# Engineering a nanobody against a ProQ/FINO family protein

The target is a ProQ/FINO family protein from Halorhodospira: MTSNKQIRREQQREQIKAARQWLAERFPAVFDEGGIPLAIGAHQQAHDAAAADPEAPPHWAIQTAFRRWVNHPRYWEGLAAKRTRRNLDGSEAGEVTDEQAKRAVKQLKEHRRQQAAKRKQQGGQQQSSEKTHQATEKVGRTGRPVLTLKGKRRQRRQGDGTQ

The starting binder is a 124-residue nanobody: QVKLEESGGGSVQTGGSLRLTCAASGRPLSYYNMGWFRQAPGKEREFVSGINSDGSSTGYADSVKGRFTISRDNAKNTVDLQMNSLKPEDTAIYYCAAADMLLYEWKEKSFAYWGQGTQVTVSS

Structure prediction before any mutation:
């Protein structure tokens, strides 16, 4: 069970990574840069495209990759800035409301608190064997319409090429 | 489009329990944040409970906290509301509703798809 559980978790990580890549390849207008708010219903646009693609990743993997994308500080920065929402093809799809932007600001503040708490808890916790100290942790970047998901985001854990 | 159908309503005495089920067809419920709303006679429809698309976050109106529990089963395509310690003021038509996963607010206007409702009556 331990060995099978570890293998299954690794297989799931690879499927999620493949789904993330599929999203970026299929919808480069919005999944290349990390600060673009998505249209209401955008996940449906992704699943509709997957239904028409026999090589698409499984539904659960696409949904998981999509959910992780929209729950990332770089995405919240786009909401906080009230950038225009876009369909997955890049066309404009409405606006971020003041309430939604305020919620994103709160999410960013909470994320910063969690990062600070993790830094105070450093010492004896598991280290990643890769130890990737990509320049900027999980912190987002500023003013980057030209910036990518480089994350400022984040770095040390996803700036690697494995994801 | 997703179609929602509530079941499990009925009459019960104060202190009793009921379990409502919302069954979905047409689309997987994993696409949606789900909510239960209720409307008593002569009152506005109000939020009761909500659960986001993967079940990782739930919300409850203050009037039902500790008594009601929302859960979802995406494999069965259902959302349930377990209602315990029912009171006469819980008497209402209960509606299941679905909102896009990007809409996290538990507000009626965020929910685009609605069931027809199921009556819950709690007698003294």
């Amino acid at each position: 069970m331990t060995s099978n559980k570890q293998i299954r978790r690794e297989q799931q990580r690879e499927q999620i990574k493949a789904a993330r890549q599929w999203l970026a390849e299929r919808f480069p207008a919005v999944f290349d840069e990390g600060g673009i708010p998505l249209a209401i219903g955008a996940h449906q646009q992704a699943h509709d495209a997957a239904a028409a693609d026999p090589e698409a990743p499984p539904h659960w993997a696409i949904q998981t990759a999509f959910r992780r994308w929209v729950n990332h500080p770089r995405y919240w920065e786009g909401l906080a800035a009230k950038r225009t929402r876009r369909n997955l093809d890049g066309s404009e799809a409405g606006e971020v409301t003041d309430e939604q932007a305020k919620r994103a600001v709160k999410q960013l503040k909470e994320h910063r608190r969690q990062q600070a708490a993790k830094r105070k808890q450093q010492g004896g916790q598991q280290q990643s064997s890769e130890k990737t100290h990509q320049a900027t942790e999980k912190v987002g970047r500023t003013g980057r319409p030209v910036l990518t998901l480089k994350g400022k985001r984040r770095q040390r854990r996803q700036g690697d090429g494995t994801q | 489009q997703v179609k929602l159908e509530e079941s499990g309503g009925g009459s019960v005495q104060t202190g009793g329990s009921l379990r409502l089920t919302c069954a979905a067809s047409g689309r997987p419920l994993s696409y949606y944040n789900m909510g239960w709303f209720r409307q008593a006679p002569g009152k506005e429809r109000e939020f009761v409970s909500g659960i986001n698309s993967d079940g990782s976050s739930t919300g409850y109106a203050d009037s039902v906290k500790g008594r009601f529990t929302i859960s979802r089963d995406n494999a069965k395509n259902t959302v349930d509301l377990q209602m315990n310690s029912l009171k006469p003021e819980d008497t209402a038509i209960y509606y299941c509703a679905a909102a896009d996963m990007l809409l996290y607010e538990w507000k009626e206007k965020s929910f685009a798809y609605w069931g027809q409702g199921t009556q819950v009556t709690v007698s003294s």

Residues are numbered sequentially along each chain, without an antibody scheme. All structures and binding effects here are computed, not measured, and may be mistaken.

The site on the target combines a nonpolar patch (L38, I40, F66, V70) with a more polar helical surface (H43, Q44, H47, H59, Q63, R67) and the charged residues E99 and R103. The nanobody's CDR1 loop lies on the polar surface, and CDR2 meets target R67. CDR3 covers the nonpolar patch and extends to target E99 and R103. Each mutant is built on, and compared with, the best design so far, called the template.

## 1. S53D + Y104R

The S53D + Y104R mutant's predicted affinity for the target is higher than that of the starting design. In CDR2, S53 only grazes target R67, whereas D53 rests against it and forms a salt bridge. In CDR3, R104 keeps the tyrosine's contact with target R103 and adds a hydrogen bond to target N71. Either new polar interaction could account for the gain, and both substitutions enter the template.

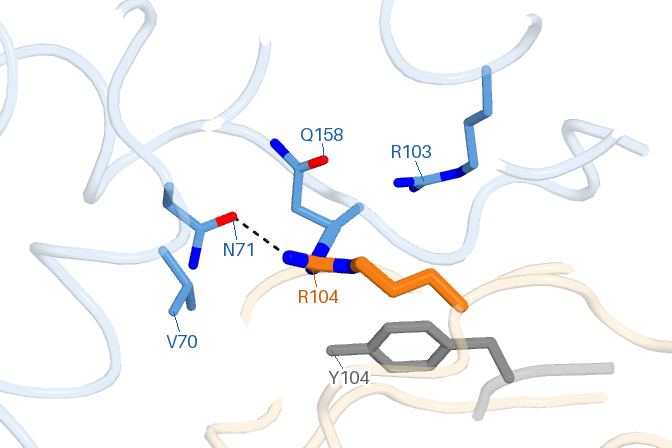
Y104R beside target V70, N71 and R103, with the old side chain in gray, the new one in orange and target residues in blue. The close-ups each come from a single predicted structure, whose polar contacts are dashed; the discussion ignores those that don't recur across predictions.

## 2. Y31T + S57G

With Y31T + S57G, interaction with the target is expected to be disfavoured. Y31 in CDR1 lies against target H43, H47 and H59, and hydrogen-bonds to H59. The shorter threonine retains only its contacts with target H43. In CDR2, G57 gives up a marginal contact with target D160. The binder shifts, and its S30 loses a backbone hydrogen bond to target Q63. Reduced reach at position 31 is a plausible cause, and the template is kept.

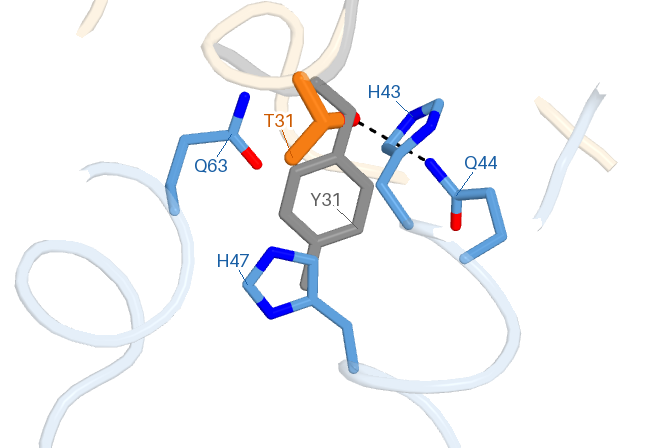
Y31T near target H43, Q44, H47 and Q63, with the old binder superimposed on the new pose.

## 3. L102D + K109E

The L102D + K109E mutant is predicted to bind far less strongly than the template. L102 in CDR3 sits against target L38, I40 and V70, while K109 in the same loop has no lasting contact. The mutant cannot be placed reliably, so its contacts are unknown. Burying a carboxylate among nonpolar side chains is costly, which makes L102D the likelier cause. Neither substitution is retained.

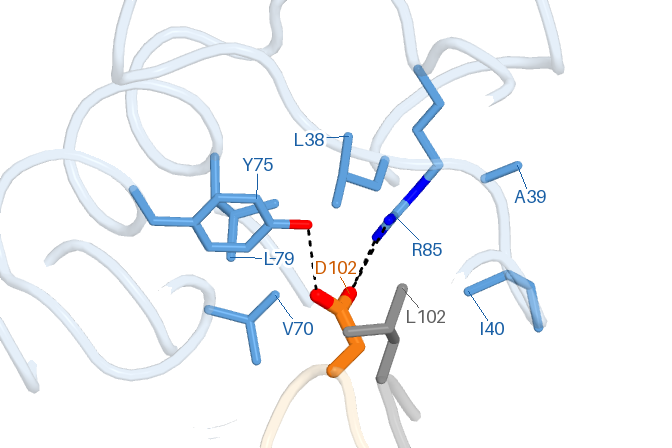
L102D among target L38, I40, V70 and Y75.

## 4. D53W + L102F

The computed affinity of D53W + L102F is far lower than the template's, and the pair is dropped. Tryptophan cannot reproduce the salt bridge from D53 to target R67, and a rigid phenyl ring may fit poorly where L102 meets the nonpolar patch. With no dependable model of the complex, these explanations remain conjecture.

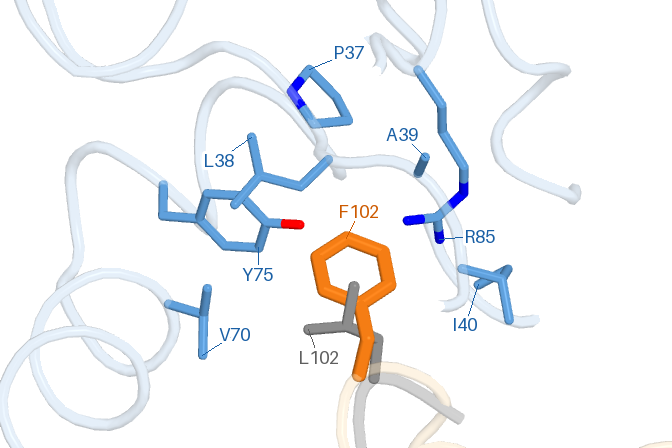
L102F near target L38, I40, V70 and Y75, with the mutant overlaid on the earlier design's pose.

## 5. L102G

Under L102G, binding is predicted to be strongly disfavoured, so leucine stays. Glycine removes the side chain that touches target L38, I40 and V70, and no clear binding arrangement emerges. Because this substitution is made alone, it shows that the prediction depends on L102, probably through hydrophobic burial, although added loop flexibility may also contribute.

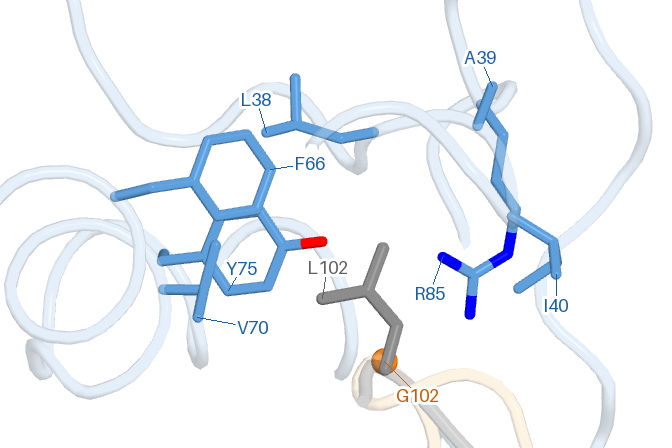
L102G near target L38, I40, F66 and V70, with the mutant placed on the earlier design's pose.

## 6. L102F + E105D

The L102F + E105D mutant is modelled as binding much more weakly than the template and is set aside. In CDR3, E105 contacts target E99 and R103; aspartate keeps its charge but shortens its reach. The mutant's position on the target is uncertain. Phenylalanine at 102 again accompanies a large loss, but again a second substitution could be responsible.

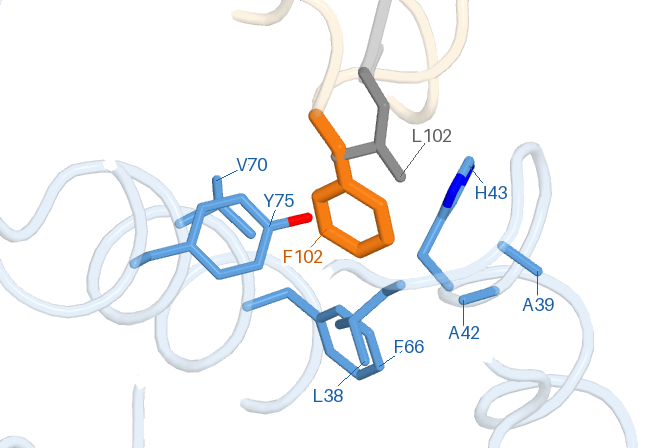
L102F among target L38, H43, F66 and V70.

## 7. S30Y

For S30Y, predicted affinity is higher than that of the template. S30 in CDR1 offers only a backbone hydrogen bond to target Q63. Tyrosine preserves this bond and lays its ring against target W60 and Q63, while binder Y31 gains a hydrogen bond to target H47. The ring probably helps by covering surface that serine leaves exposed. Y30 joins the template.

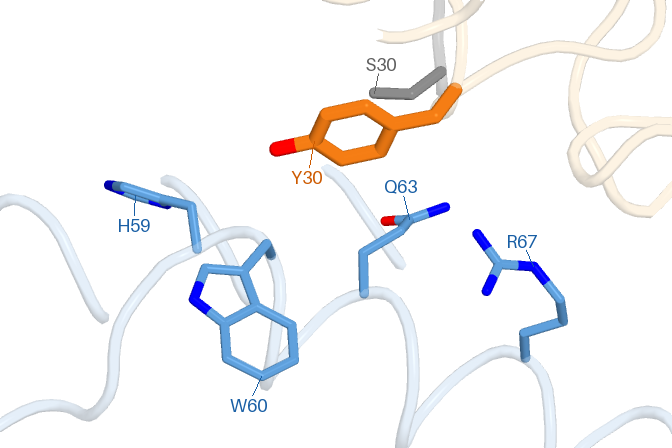
S30Y beside target H59, W60, Q63 and R67.

## 8. E105L

With E105L, interaction with the target is expected to be heavily disfavoured, and the template stands. E105 lies close to the like charge of target E99, but it also forms a salt bridge with target R103. Leucine makes no stable contact. Binder R104 now sits near the positive charge of target R103, and binder Y30, Y31 and L102 lose interactions with target W60, H47 and L38, respectively. The salt bridge appears to be worth more than relief from the neighbouring repulsion.

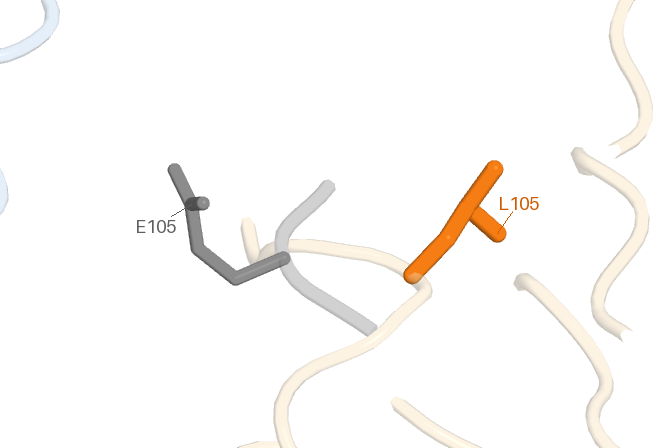
E105L with the old binder superimposed on the new pose and no target residue near enough to be drawn.

## 9. Y31L + D53A

The Y31L + D53A mutant is predicted to bind less strongly than the template. L31 touches target H43, Q44 and H47 but lacks tyrosine's hydrogen bond. A53 loses the salt bridge to target R67 and merely brushes target Q63.

The binder moves, gaining contacts that include a hydrogen bond from Y30 to target H47 and a salt bridge from K109 to target E99. However, its Y30 leaves target W60 and its L102 leaves target I40. The gains apparently fail to cover the losses, and neither substitution is kept.

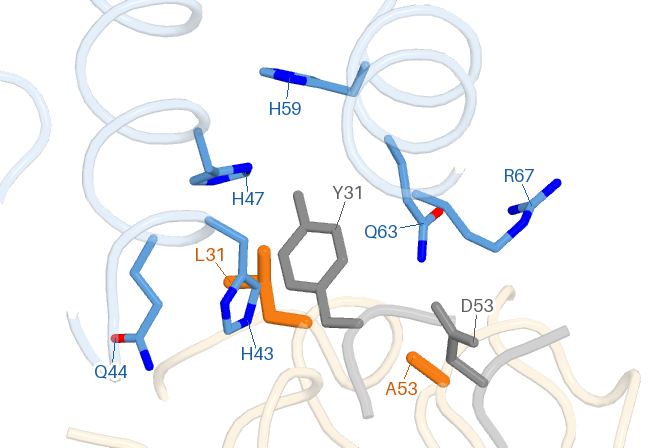
Y31L + D53A with target H43, Q44, H47, Q63 and R67.

## 10. Y31S + D100S

The modelled affinity of Y31S + D100S falls far below that of the template, which remains unchanged. D100 in CDR3 rests on target I40 and hydrogen-bonds to target H43 and the backbone of target G41. Y31 engages target H43 and H47. Serine may be too short for either role, but the mutant yields no trustworthy complex in which to check this.

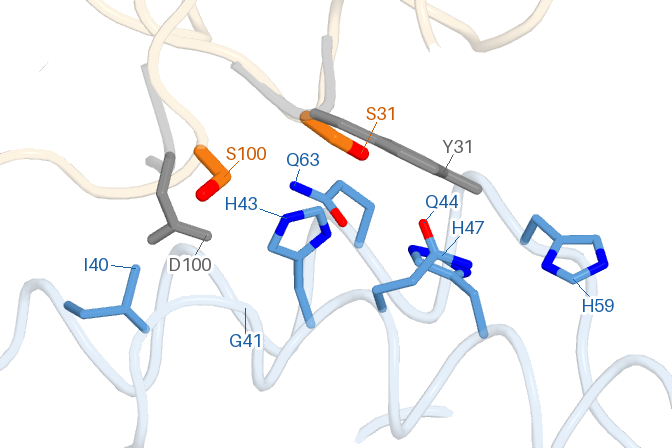
Y31S + D100S near target I40, G41, H43 and H47, with the mutant overlaid on the earlier design's pose.

## 11. Y31I + R104F

Under Y31I + R104F, binding is predicted to be disfavoured. I31 contacts target H43 and Q63, with a backbone hydrogen bond to H43, but loses the bond to target H47. F104 still touches target R103 but gives up the hydrogen bond to target N71. Nonpolar contact seems a poor exchange for hydrogen bonding at one or both positions, and the pair is discarded.

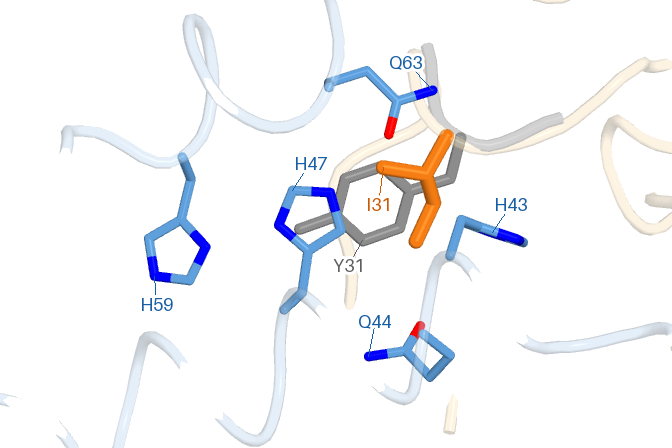
Y31I beside target H43, H47, H59 and Q63.

## 12. Y30F + Y31D

The Y30F + Y31D mutant is expected to bind more strongly than the template. F30 stays against target W60 and Q63, suggesting that the tyrosine hydroxyl is dispensable, and its backbone hydrogen bond moves from target Q63 to R67. D31 leaves target H47, contacts target H43, H59 and Q63, and hydrogen-bonds to H59. Elsewhere in CDR1, R27 gains packing and a hydrogen bond with target Q44, and P28 meets target H59.

Large size is therefore not essential at position 31. Aspartate and tyrosine both hydrogen-bond to target H47 or H59, which may matter more. The two substitutions are carried forward together, their separate contributions unknown.

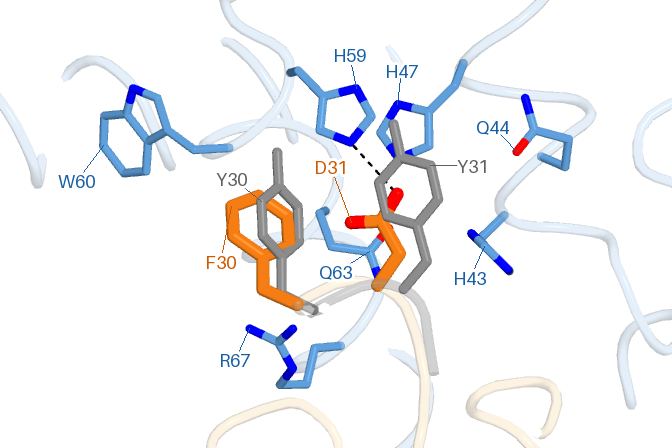
Y30F + Y31D with target H43, H59, W60, Q63 and R67.

## 13. D100N

For D100N, computed affinity is far lower than the template's, so aspartate is retained. D100 contacts target I40 and hydrogen-bonds to the backbone of target G41. Asparagine is almost the same size, yet the mutant has no well-defined placement. Replacing a charged oxygen with an amide nitrogen may weaken that hydrogen bond, suggesting that the carboxylate itself is needed.

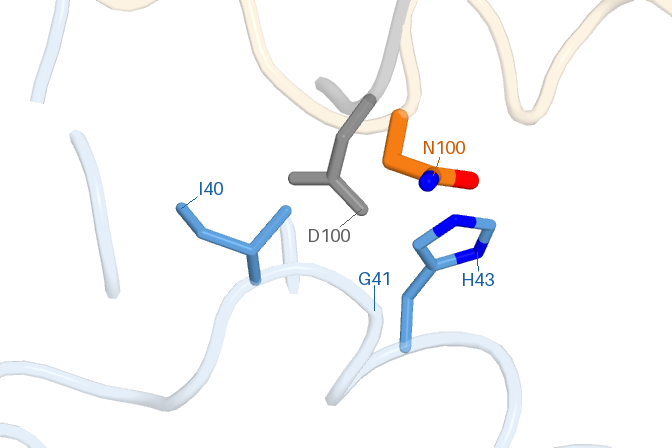
D100N near target I40, G41 and H43, with the mutant superimposed on the earlier design's pose.

## 14. E105L

When E105L is made in the template carrying F30 and D31, interaction is again predicted to be strongly disfavoured. Leucine cannot replace the salt bridge to target R103, and this time the binder cannot be positioned with confidence. The same result in two backgrounds strengthens the case for glutamate, which stays.

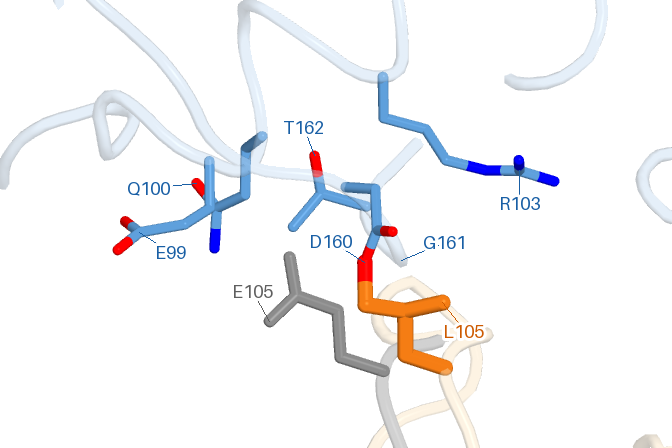
E105L beside target E99, Q100 and R103.

## 15. M101V

The M101V mutant is modelled as binding far less strongly than the template. M101 in CDR3 spans target H43, F66 and R67, whereas valine reaches only H43. A new hydrogen bond from binder Y32 to target Q44 does not compensate. Methionine is kept; its long, flexible side chain probably fills space that a short, branched one cannot.

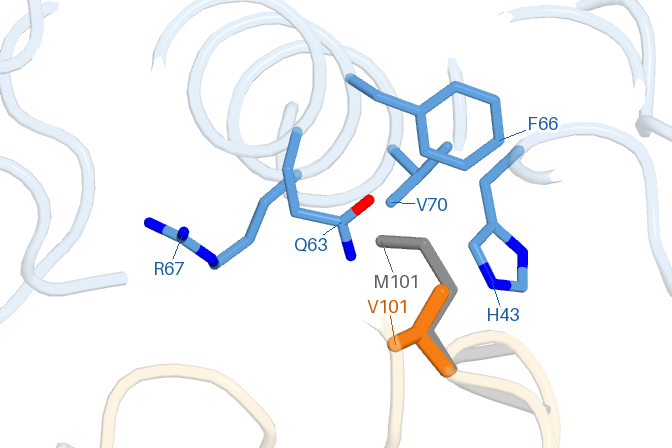
M101V among target H43, F66, R67 and V70.

## 16. D54F + L102M

The predicted affinity of D54F + L102M is much lower than the template's, and neither substitution is adopted. D54 in CDR2 lies against target R67, and L102 now touches target Q163 as well as the nonpolar patch. Phenylalanine removes a negative charge beside the arginine, while methionine keeps hydrophobicity but alters shape. Either could be harmful, and there is no reliable structure to decide between them.

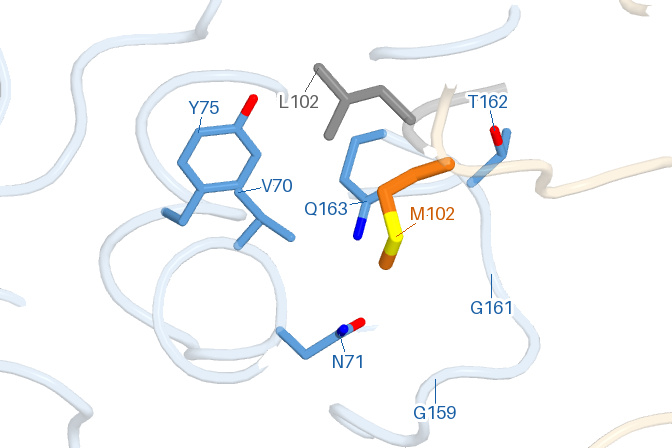
L102M near target V70, N71, Y75 and Q163, with the mutant placed on the earlier design's pose.

## 17. R104G + E105D

With R104G + E105D, binding is expected to be greatly disfavoured. R104 contacts target T162 in this template; G104 instead makes a backbone hydrogen bond to target R103. D105 scarcely reaches that arginine, and the salt bridge is lost. The binder shifts, separating its D31 from target H59 and its Y32 from target H43. Charge without sufficient length may be inadequate at 105, though glycine could also loosen the loop. The template is kept.

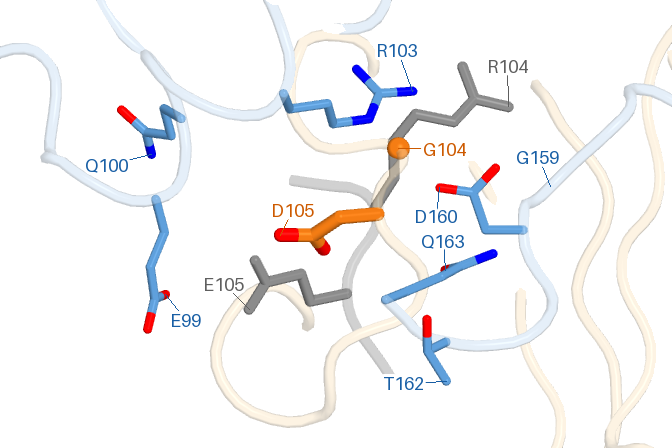
R104G + E105D with target E99, R103 and T162.

## What the target favours

The best design is mutant 12, which carries S30F + Y31D + S53D + Y104R relative to the start. Its interface is modelled with confidence, and it is predicted to bind far better than the starting nanobody.

Its sequence is: QVKLEESGGGSVQTGGSLRLTCAASGRPLFDYNMGWFRQAPGKEREFVSGINDDGSSTGYADSVKGRFTISRDNAKNTVDLQMNSLKPEDTAIYYCAAADMLLREWKEKSFAYWGQGTQVTVSS

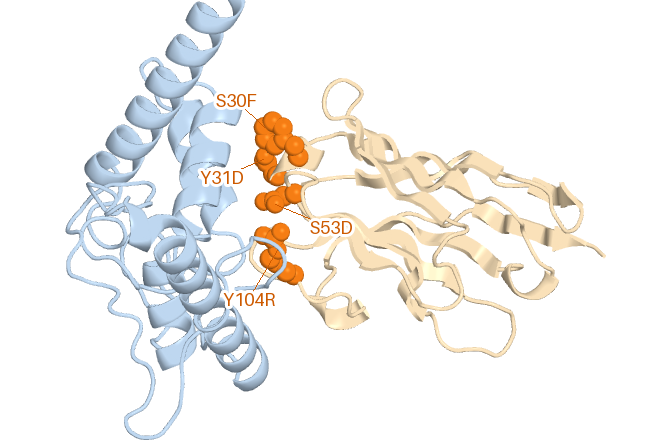
The whole final complex, with the target in pale blue, the binder in pale orange and the side chains that differ from the start as orange spheres.

The predictions favour preserving the core of CDR3: aspartate at 100 for the backbone of target G41, methionine at 101 to reach target F66 and R67, leucine at 102 against target L38, I40 and V70, and glutamate at 105 to pair with target R103. Single substitutions show the importance of each.

Around this core, they favour an aromatic ring at binder position 30 against target W60 and Q63. Evidence from paired substitutions also supports a side chain at 31 that can hydrogen-bond to target H59 or H47, acidic residues at 53 and 54 beside target R67, and arginine at 104.

The changes to avoid, according to these predictions, are neutralising binder D100 or E105, shortening M101 and removing the side chain of L102. Charged or differently shaped replacements at 102 also fare badly, though they are seen only in pairs. Even a conservative substitution can be costly in this core, while CDR1 offers the clearest room for improvement.